# Side-chain edits in a minibinder against a Flavobacteriales transcription elongation factor

A binder for this site on a Flavobacteriales transcription elongation factor had to cover nonpolar strands bordered by loops rich in polar and charged groups. Burying the first without leaving the second stripped of water and unpartnered was the chemical problem.

Target sequence: MNKKHIRKDVIQHLIQLKQNEIDALKESERIYAEGADLDEESSLELDDFAQQSQSTDAARSLRVRINQATEDLENFKALKPELVDEITEGNVVFTDKVNFVIGLSFKDFEWENKKFVGISTQAPIFDALVGKRAGDKLEFNGINYTIEEIL

Starting design, a 90-residue helical minibinder: SESEELIEAIIEAIEELKEYLKENEGEEAEELVEDLDEIKDILEDLLKKGAPEDEEYEEAAFSFHLILIASDDDLDILSESISKFKKVVQ

Predicted complex (target, then binder):
Amino acid sequence: MNKKHIRKDVIQHLIQLKQNEIDALKESERIYAEGADLDEESSLELDDFAQQSQSTDAARSLRVRINQATEDLENFKALKPELVDEITEGNVVFTDKVNFVIGLSFKDFEWENKKFVGISTQAPIFDALVGKRAGDKLEFNGINYTIEEIL
Amino acid sequence: SESEELIEAIIEAIEELKEYLKENEGEEAEELVEDLDEIKDILEDLLKKGAPEDEEYEEAAFSFHLILIASDDDLDILSESISKFKKVVQ
């Protein structure tokens, strides 16, 4: 499999995982929003206002998360990384410990029996990765990494 | 040992993350900081008693450390990872 196909496949997998997360948040928001609307007439006085307020707050918090996650995903999808040896947004960094997808923060995941994590350029380890090339070594937080490939 | 080295790395990452949260997220992250302190206390005790050698703990510790160093600006990812790891070490 050539290097452009590997990067593309990993990035498409991460995009799908993030979309699945967004879809799950939207379903949760819908449930809370419906709960807030349905209890008005069957309610006891002030206690029902508290429950309605809690459902409304939950839905609103989920909407904030959904909006941010959607923006992050759209920004990530708009990246046009070069096939270069520079570590920037849109590249995938392979190491002997874990593999990093640069440009979208996301929990660790597996793809083809390898572990990946999505990191933003604000992640602490990103500063240690900048300027590194295949074959380089780095130490971060007491752990030694050897960079095997940058795609 | 490598197990003790990982625990020490996690403790260091917790301290660095707490500094970041206090300076950048302010009081919104106070609950996370308290949870991180609780995890740190448990880990310091494990250093004294000897780290668990089971595979479940070792994989959970590695994943937790990875999230601490990779996702310090994503409170939702941090909260989930903290909750999961507390269950493993308690």

All structures and outcomes here were computed, and no affinity was measured. Each candidate was compared with the working design, the best so far. Target residues are marked as such; all others are the binder's.

## S to N at position 71

Loop residue S71 only grazed target S105. With this edit, predicted binding was enhanced, and N71 was kept. It hydrogen-bonded to target S105 and the backbone of target G118, probably because the longer amide reached partners that serine could not.

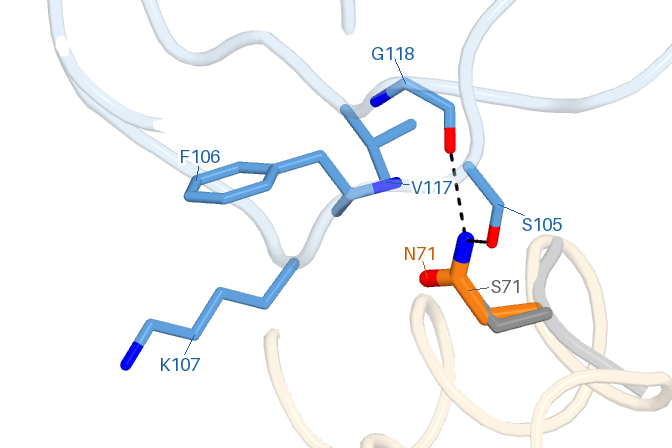
S to N at position 71 near target S105 and G118, with the old side chain gray, the new one orange and target residues blue. These views use one predicted model apiece and draw its polar contacts as dashes; the text follows the consensus of the predictions, so the two can differ.

## E to D at position 12, S to N at 63, D to S at 74

E12 brushed target N141 and G142, while S63 and D74 hydrogen-bonded to target D108 and S105, respectively. The candidate's modelled association was disfavored, and it was dropped. Both bonds vanished and the binder shifted, although no single edit could be blamed.

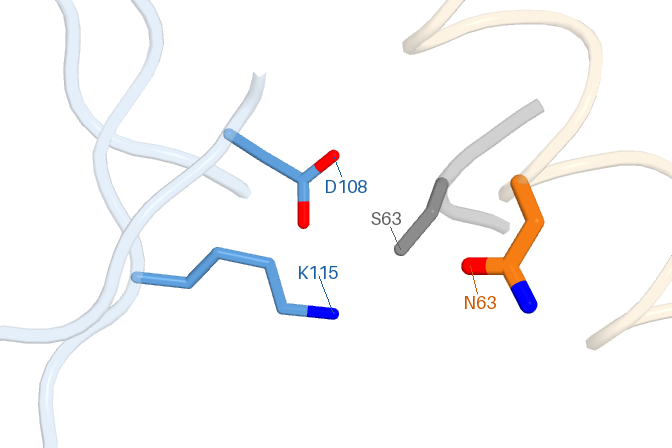
S to N at position 63, with target D108 and K115.

## N to K at position 71, D to G at 73

N71 bridged target S105 and G118, and its loop neighbor D73 hydrogen-bonded to target S120. The predicted change in binding was a large decrease, and both edits were discarded. No reliable arrangement emerged, plausibly because lysine could not reproduce the amide's bonds or glycine loosened the loop.

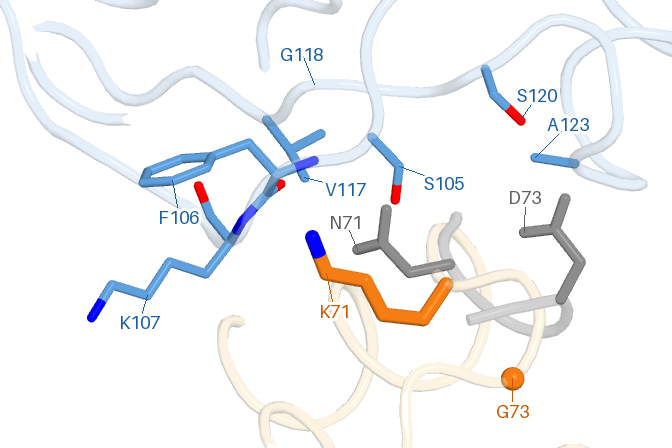
N to K at position 71 and D to G at 73, with target S105, G118 and S120.

## L to V at position 66

L66, in helix 3, lay against target V98 and V117. The edited binder was expected to bind far less avidly and was set aside. V66 met target F100 instead, the binder moved, and S63 lost its bond to target D108. In this background, the shorter side chain apparently forced the helix to reseat.

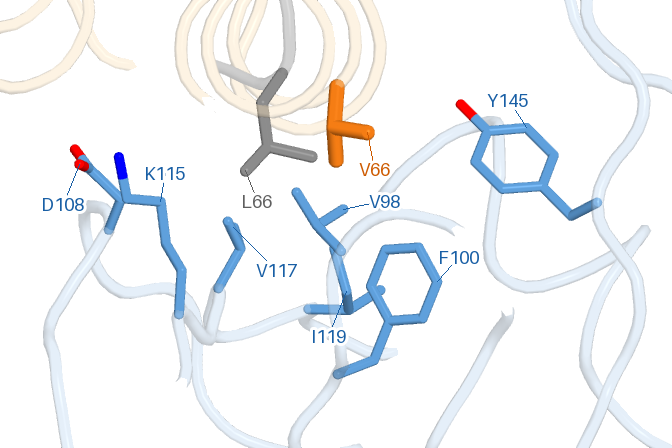
L to V at position 66, with target V98, F100 and V117.

## A to G at position 9

A9, in helix 1, rested on target I143. Per the model, the edit probably impaired recognition, so alanine stayed. G9 merely skimmed target N141, and H65 lost its hydrogen bond to that residue, suggesting that even a methyl group helped seat this edge.

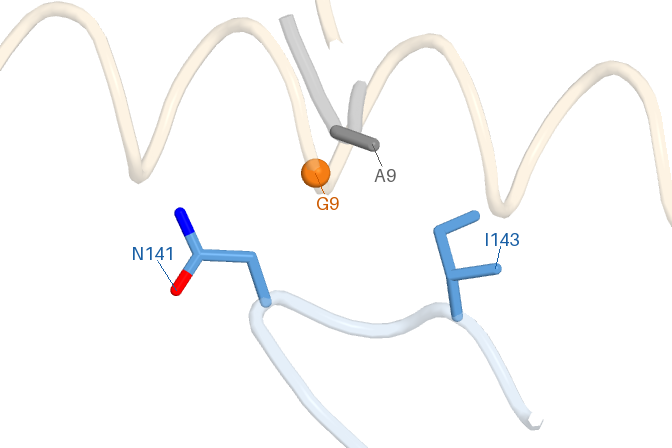
A to G at position 9, with target N141 and I143.

## I to V at position 10, D to V at 72

I10 made no lasting target contact, whereas loop residue D72 leaned on target P124. Predicted binding was enhanced, and both edits were kept. V72 covered target A123 and P124, and F62 gained target K97 and I143. Valine plausibly suited this nonpolar patch better than a carboxylate, though its effect was not isolated.

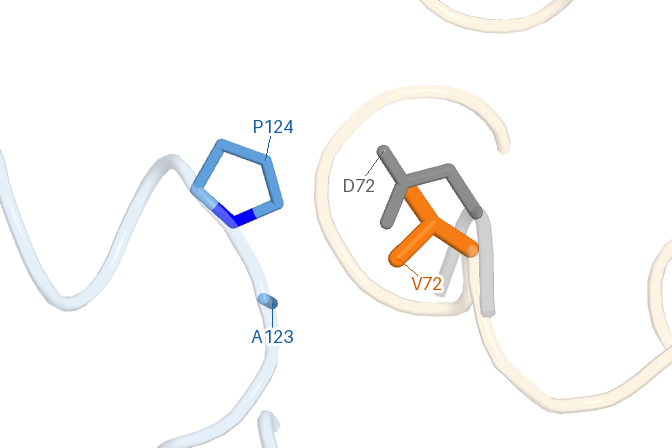
D to V at position 72, with target A123 and P124.

## L to F at position 6, L to F at 66

L6 grazed target I143, and L66 contacted target V98 and D108. Computed association was strongly disfavored, so both leucines stayed. F6 met target I143 and F66 met target V98 and Y145, but F62 lost target K97, V98 and I143. The added rings may have crowded it out.

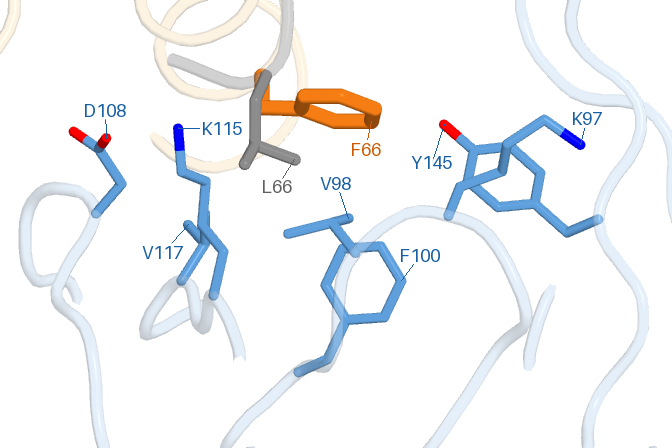
L to F at position 66, with target V98, D108 and Y145.

## E to R at position 16, F to H at 62, H to A at 65, D to Q at 76

E16 touched target N141, and F62 covered target K97, V98, K115 and I143. H65 hydrogen-bonded to the backbone of target N141, and D76 formed a salt bridge with target R65. Predicted binding fell steeply, and the candidate was rejected. R16 reached target F140, but H62 kept only marginal contact, A65 none, and Q76 traded the salt bridge for a hydrogen bond. Any of these losses could have contributed.

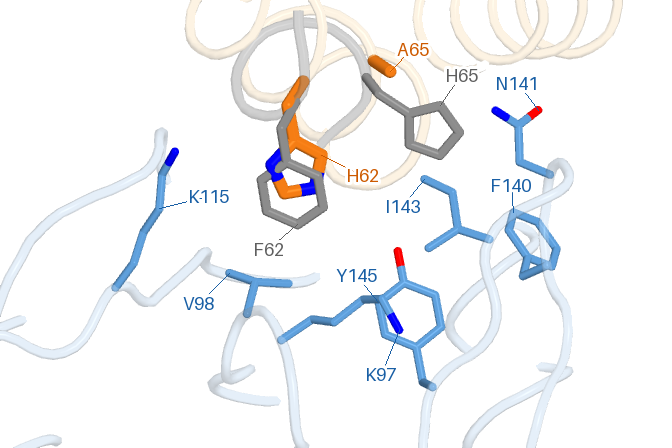
F to H at position 62 and H to A at 65, with target V98, N141 and I143.

## E to K at position 5, Y to F at 20, D to E at 45

Of these residues, only Y20 in helix 1 held a target contact, with target P124. The edited binder was expected to bind more avidly and became the working design. F20 just brushed target Q122, K5 and E45 stayed off the interface, and H65 gained a hydrogen bond to target N141. The contacts gave no clear explanation.

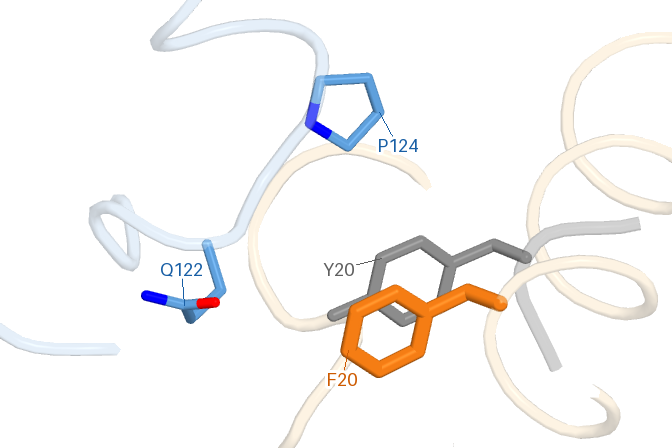
Y to F at position 20, with target Q122 and P124.

## A to K at position 9, A to T at 13, F to Y at 62, L to F at 66

A9 and A13 lay by target N141, while F62 and L66 shared target V98. Per the model, recognition was probably severely impaired, and nothing was kept. No dependable complex was obtained. Every edit added bulk, which may have overfilled the interface.

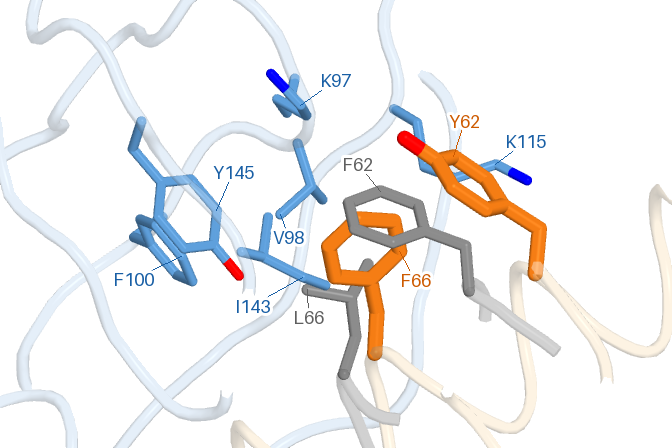
L to F at position 66 and F to Y at 62, with target K97, V98 and I143.

## Y to F at position 57

Y57, in helix 3, had no persistent target contact. Predicted binding was greatly reduced, so tyrosine stayed. F57 likewise touched no target residue, yet the binder shifted and A9 and E12 left target N141. The missing hydroxyl may have mattered within the binder itself.

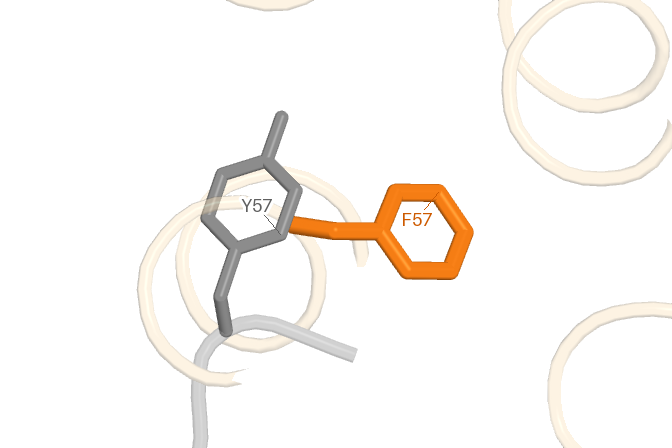
Y to F at position 57, with the old binder laid onto the new pose and no target residue near enough to draw.

## L to A at position 17, A to G at 29, K to E at 49, V to D at 72

V72 lay on target Q122 and A123; the other residues were off the interface. Modelled association was strongly disfavored, and the candidate was dropped. D72 made no lasting contact, and I69 lost its packing against target I125. Charge may have suited the patch poorly, or glycine may have weakened helix 2.

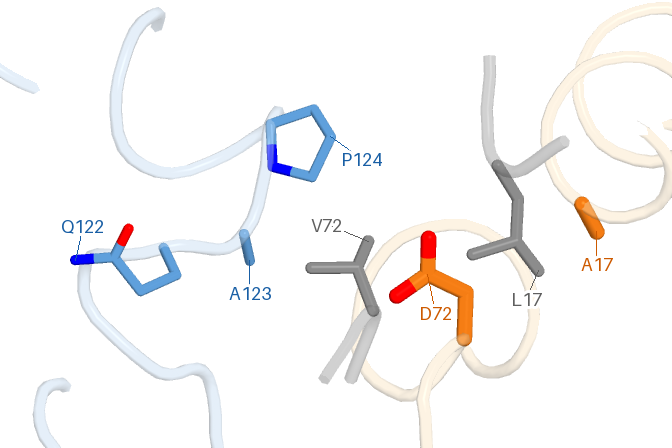
V to D at position 72 and L to A at 17, with target Q122, A123 and P124.

## L to A at position 17, K to E at 49

Neither L17 in helix 1 nor K49 in helix 2 steadily touched the target. Predicted binding showed essentially no change, and the working design stood. Their replacements also stayed clear, and this tolerance pointed to position 29, position 72 or both in the preceding loss.

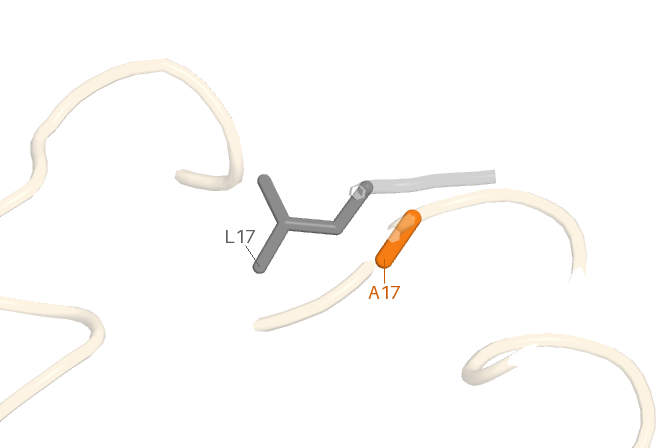
L to A at position 17, with no target residue near enough to draw.

## E to L at position 25, L to V at 66

Loop residue E25 was off the interface, and L66 contacted target V98. The candidate was expected to bind less avidly and was not adopted. L25 made no steady contact, while V66 exchanged target V98 for V117, and A70 lost a backbone bond to target S120. Valine again seemed to alter how helix 3 sat.

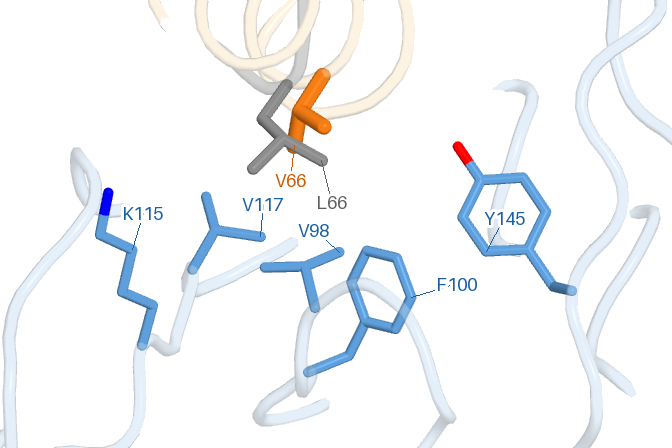
L to V at position 66, with target V98 and V117.

## L to A at position 17, F to R at 20, L to V at 66, D to N at 73

L17 was off the interface, F20 brushed target Q122, L66 contacted target V98, and D73 hydrogen-bonded to target S120. Per the model, recognition was probably enhanced, and all the edits were carried forward. R20 lay on target P124, N73 bonded to the backbone of target Q122, and V66 now reached both target V98 and V117. The accompanying edits may have accommodated valine, but none could be credited alone.

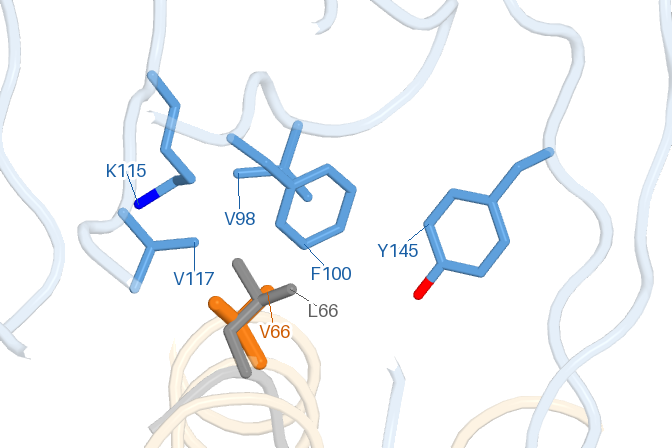
L to V at position 66, with target V98, F100 and V117.

## L to F at position 6, I to E at 69

L6 grazed target I143. I69, in helix 3, nestled against target I125, F140 and N141. Predicted binding was sharply reduced, and both edits were discarded. F6 met target I143, while E69 hydrogen-bonded to target N141 but retained only a backbone bond to target I125. Burying a carboxylate was probably costly, although F6 may have shared responsibility.

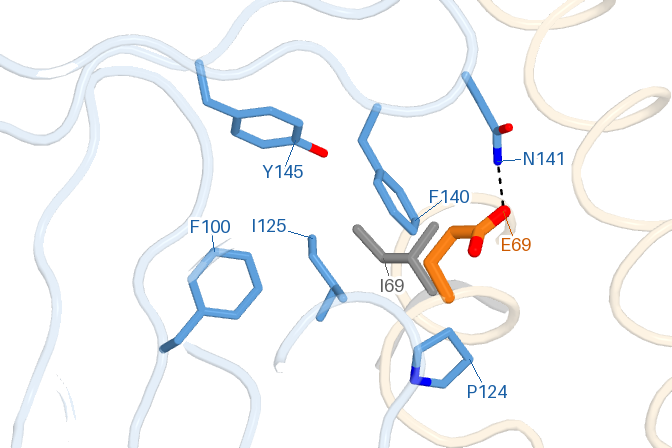
I to E at position 69, with target I125, F140 and N141.

## E to P at position 16, F to L at 62, I to V at 69

E16 skimmed target N141, F62 covered the patch around target V98, and I69 both packed against and backbone-bonded to target I125. Computed association was strongly disfavored, and the working design stood. L62 retained only target K97, V69 only target F140, and P16 nothing. The smaller side chains probably underfilled their sites, and proline may have distorted helix 1.

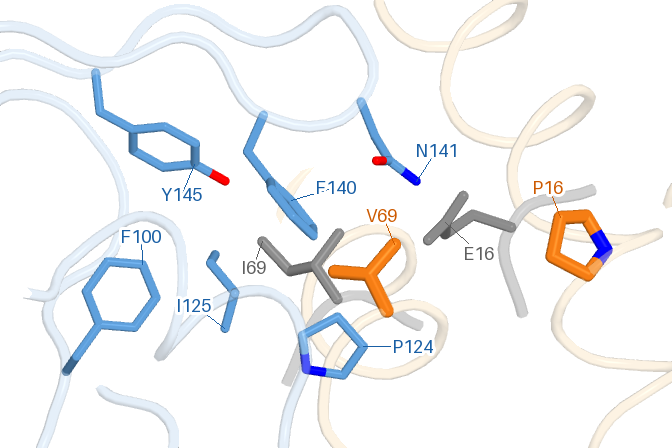
I to V at position 69 and E to P at 16, with target I125, F140 and N141.

## The final design and what the predictions favored

The best design overall carried K5, V10, A17, R20, E45, V66, N71, V72 and N73. It was predicted to bind far better than the start, with a confidently modelled interface.

Final sequence: SESEKLIEAVIEAIEEAKERLKENEGEEAEELVEDLDEIKDILEELLKKGAPEDEEYEEAAFSFHVILIANVNDLDILSESISKFKKVVQ

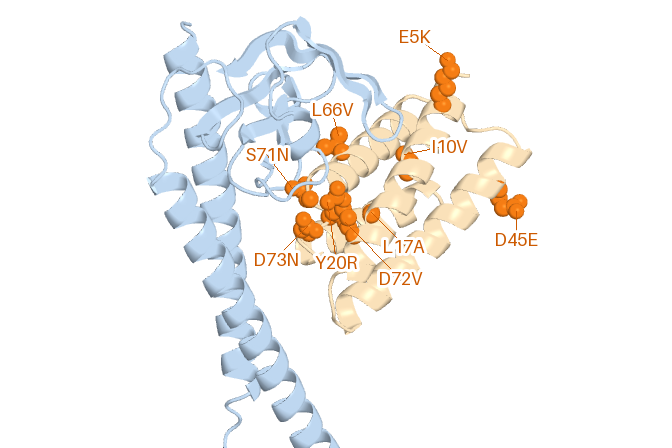
The final complex, with the target pale blue, the binder pale orange and side chains differing from the start as orange spheres.

The predictions favored a closely fitted, largely nonpolar helix 3: phenylalanine at 62 over target V98 and I143, isoleucine at 69 against target I125 and F140, and an aliphatic residue at 66. Leucine served there, while valine was favored only alongside certain other edits. Alanine at 9 and histidine at 65 held the edge near target N141 and I143.

In the loop, the clearest preference was asparagine at 71, bonding to target S105 and G118. Valine at 72 and asparagine at 73 arrived in favorable combinations. Around the rim, S63 bonded to target D108, and the acids D76 and E80 paired with target R65 and K107.

The single edits argued against glycine at 9 and against removing the hydroxyl of Y57. With less certainty, because they came in groups, the predictions also disfavored aromatic bulk at 6 or 66, charge at 69, 71 or 72, and smaller side chains at 62, 65 or 69.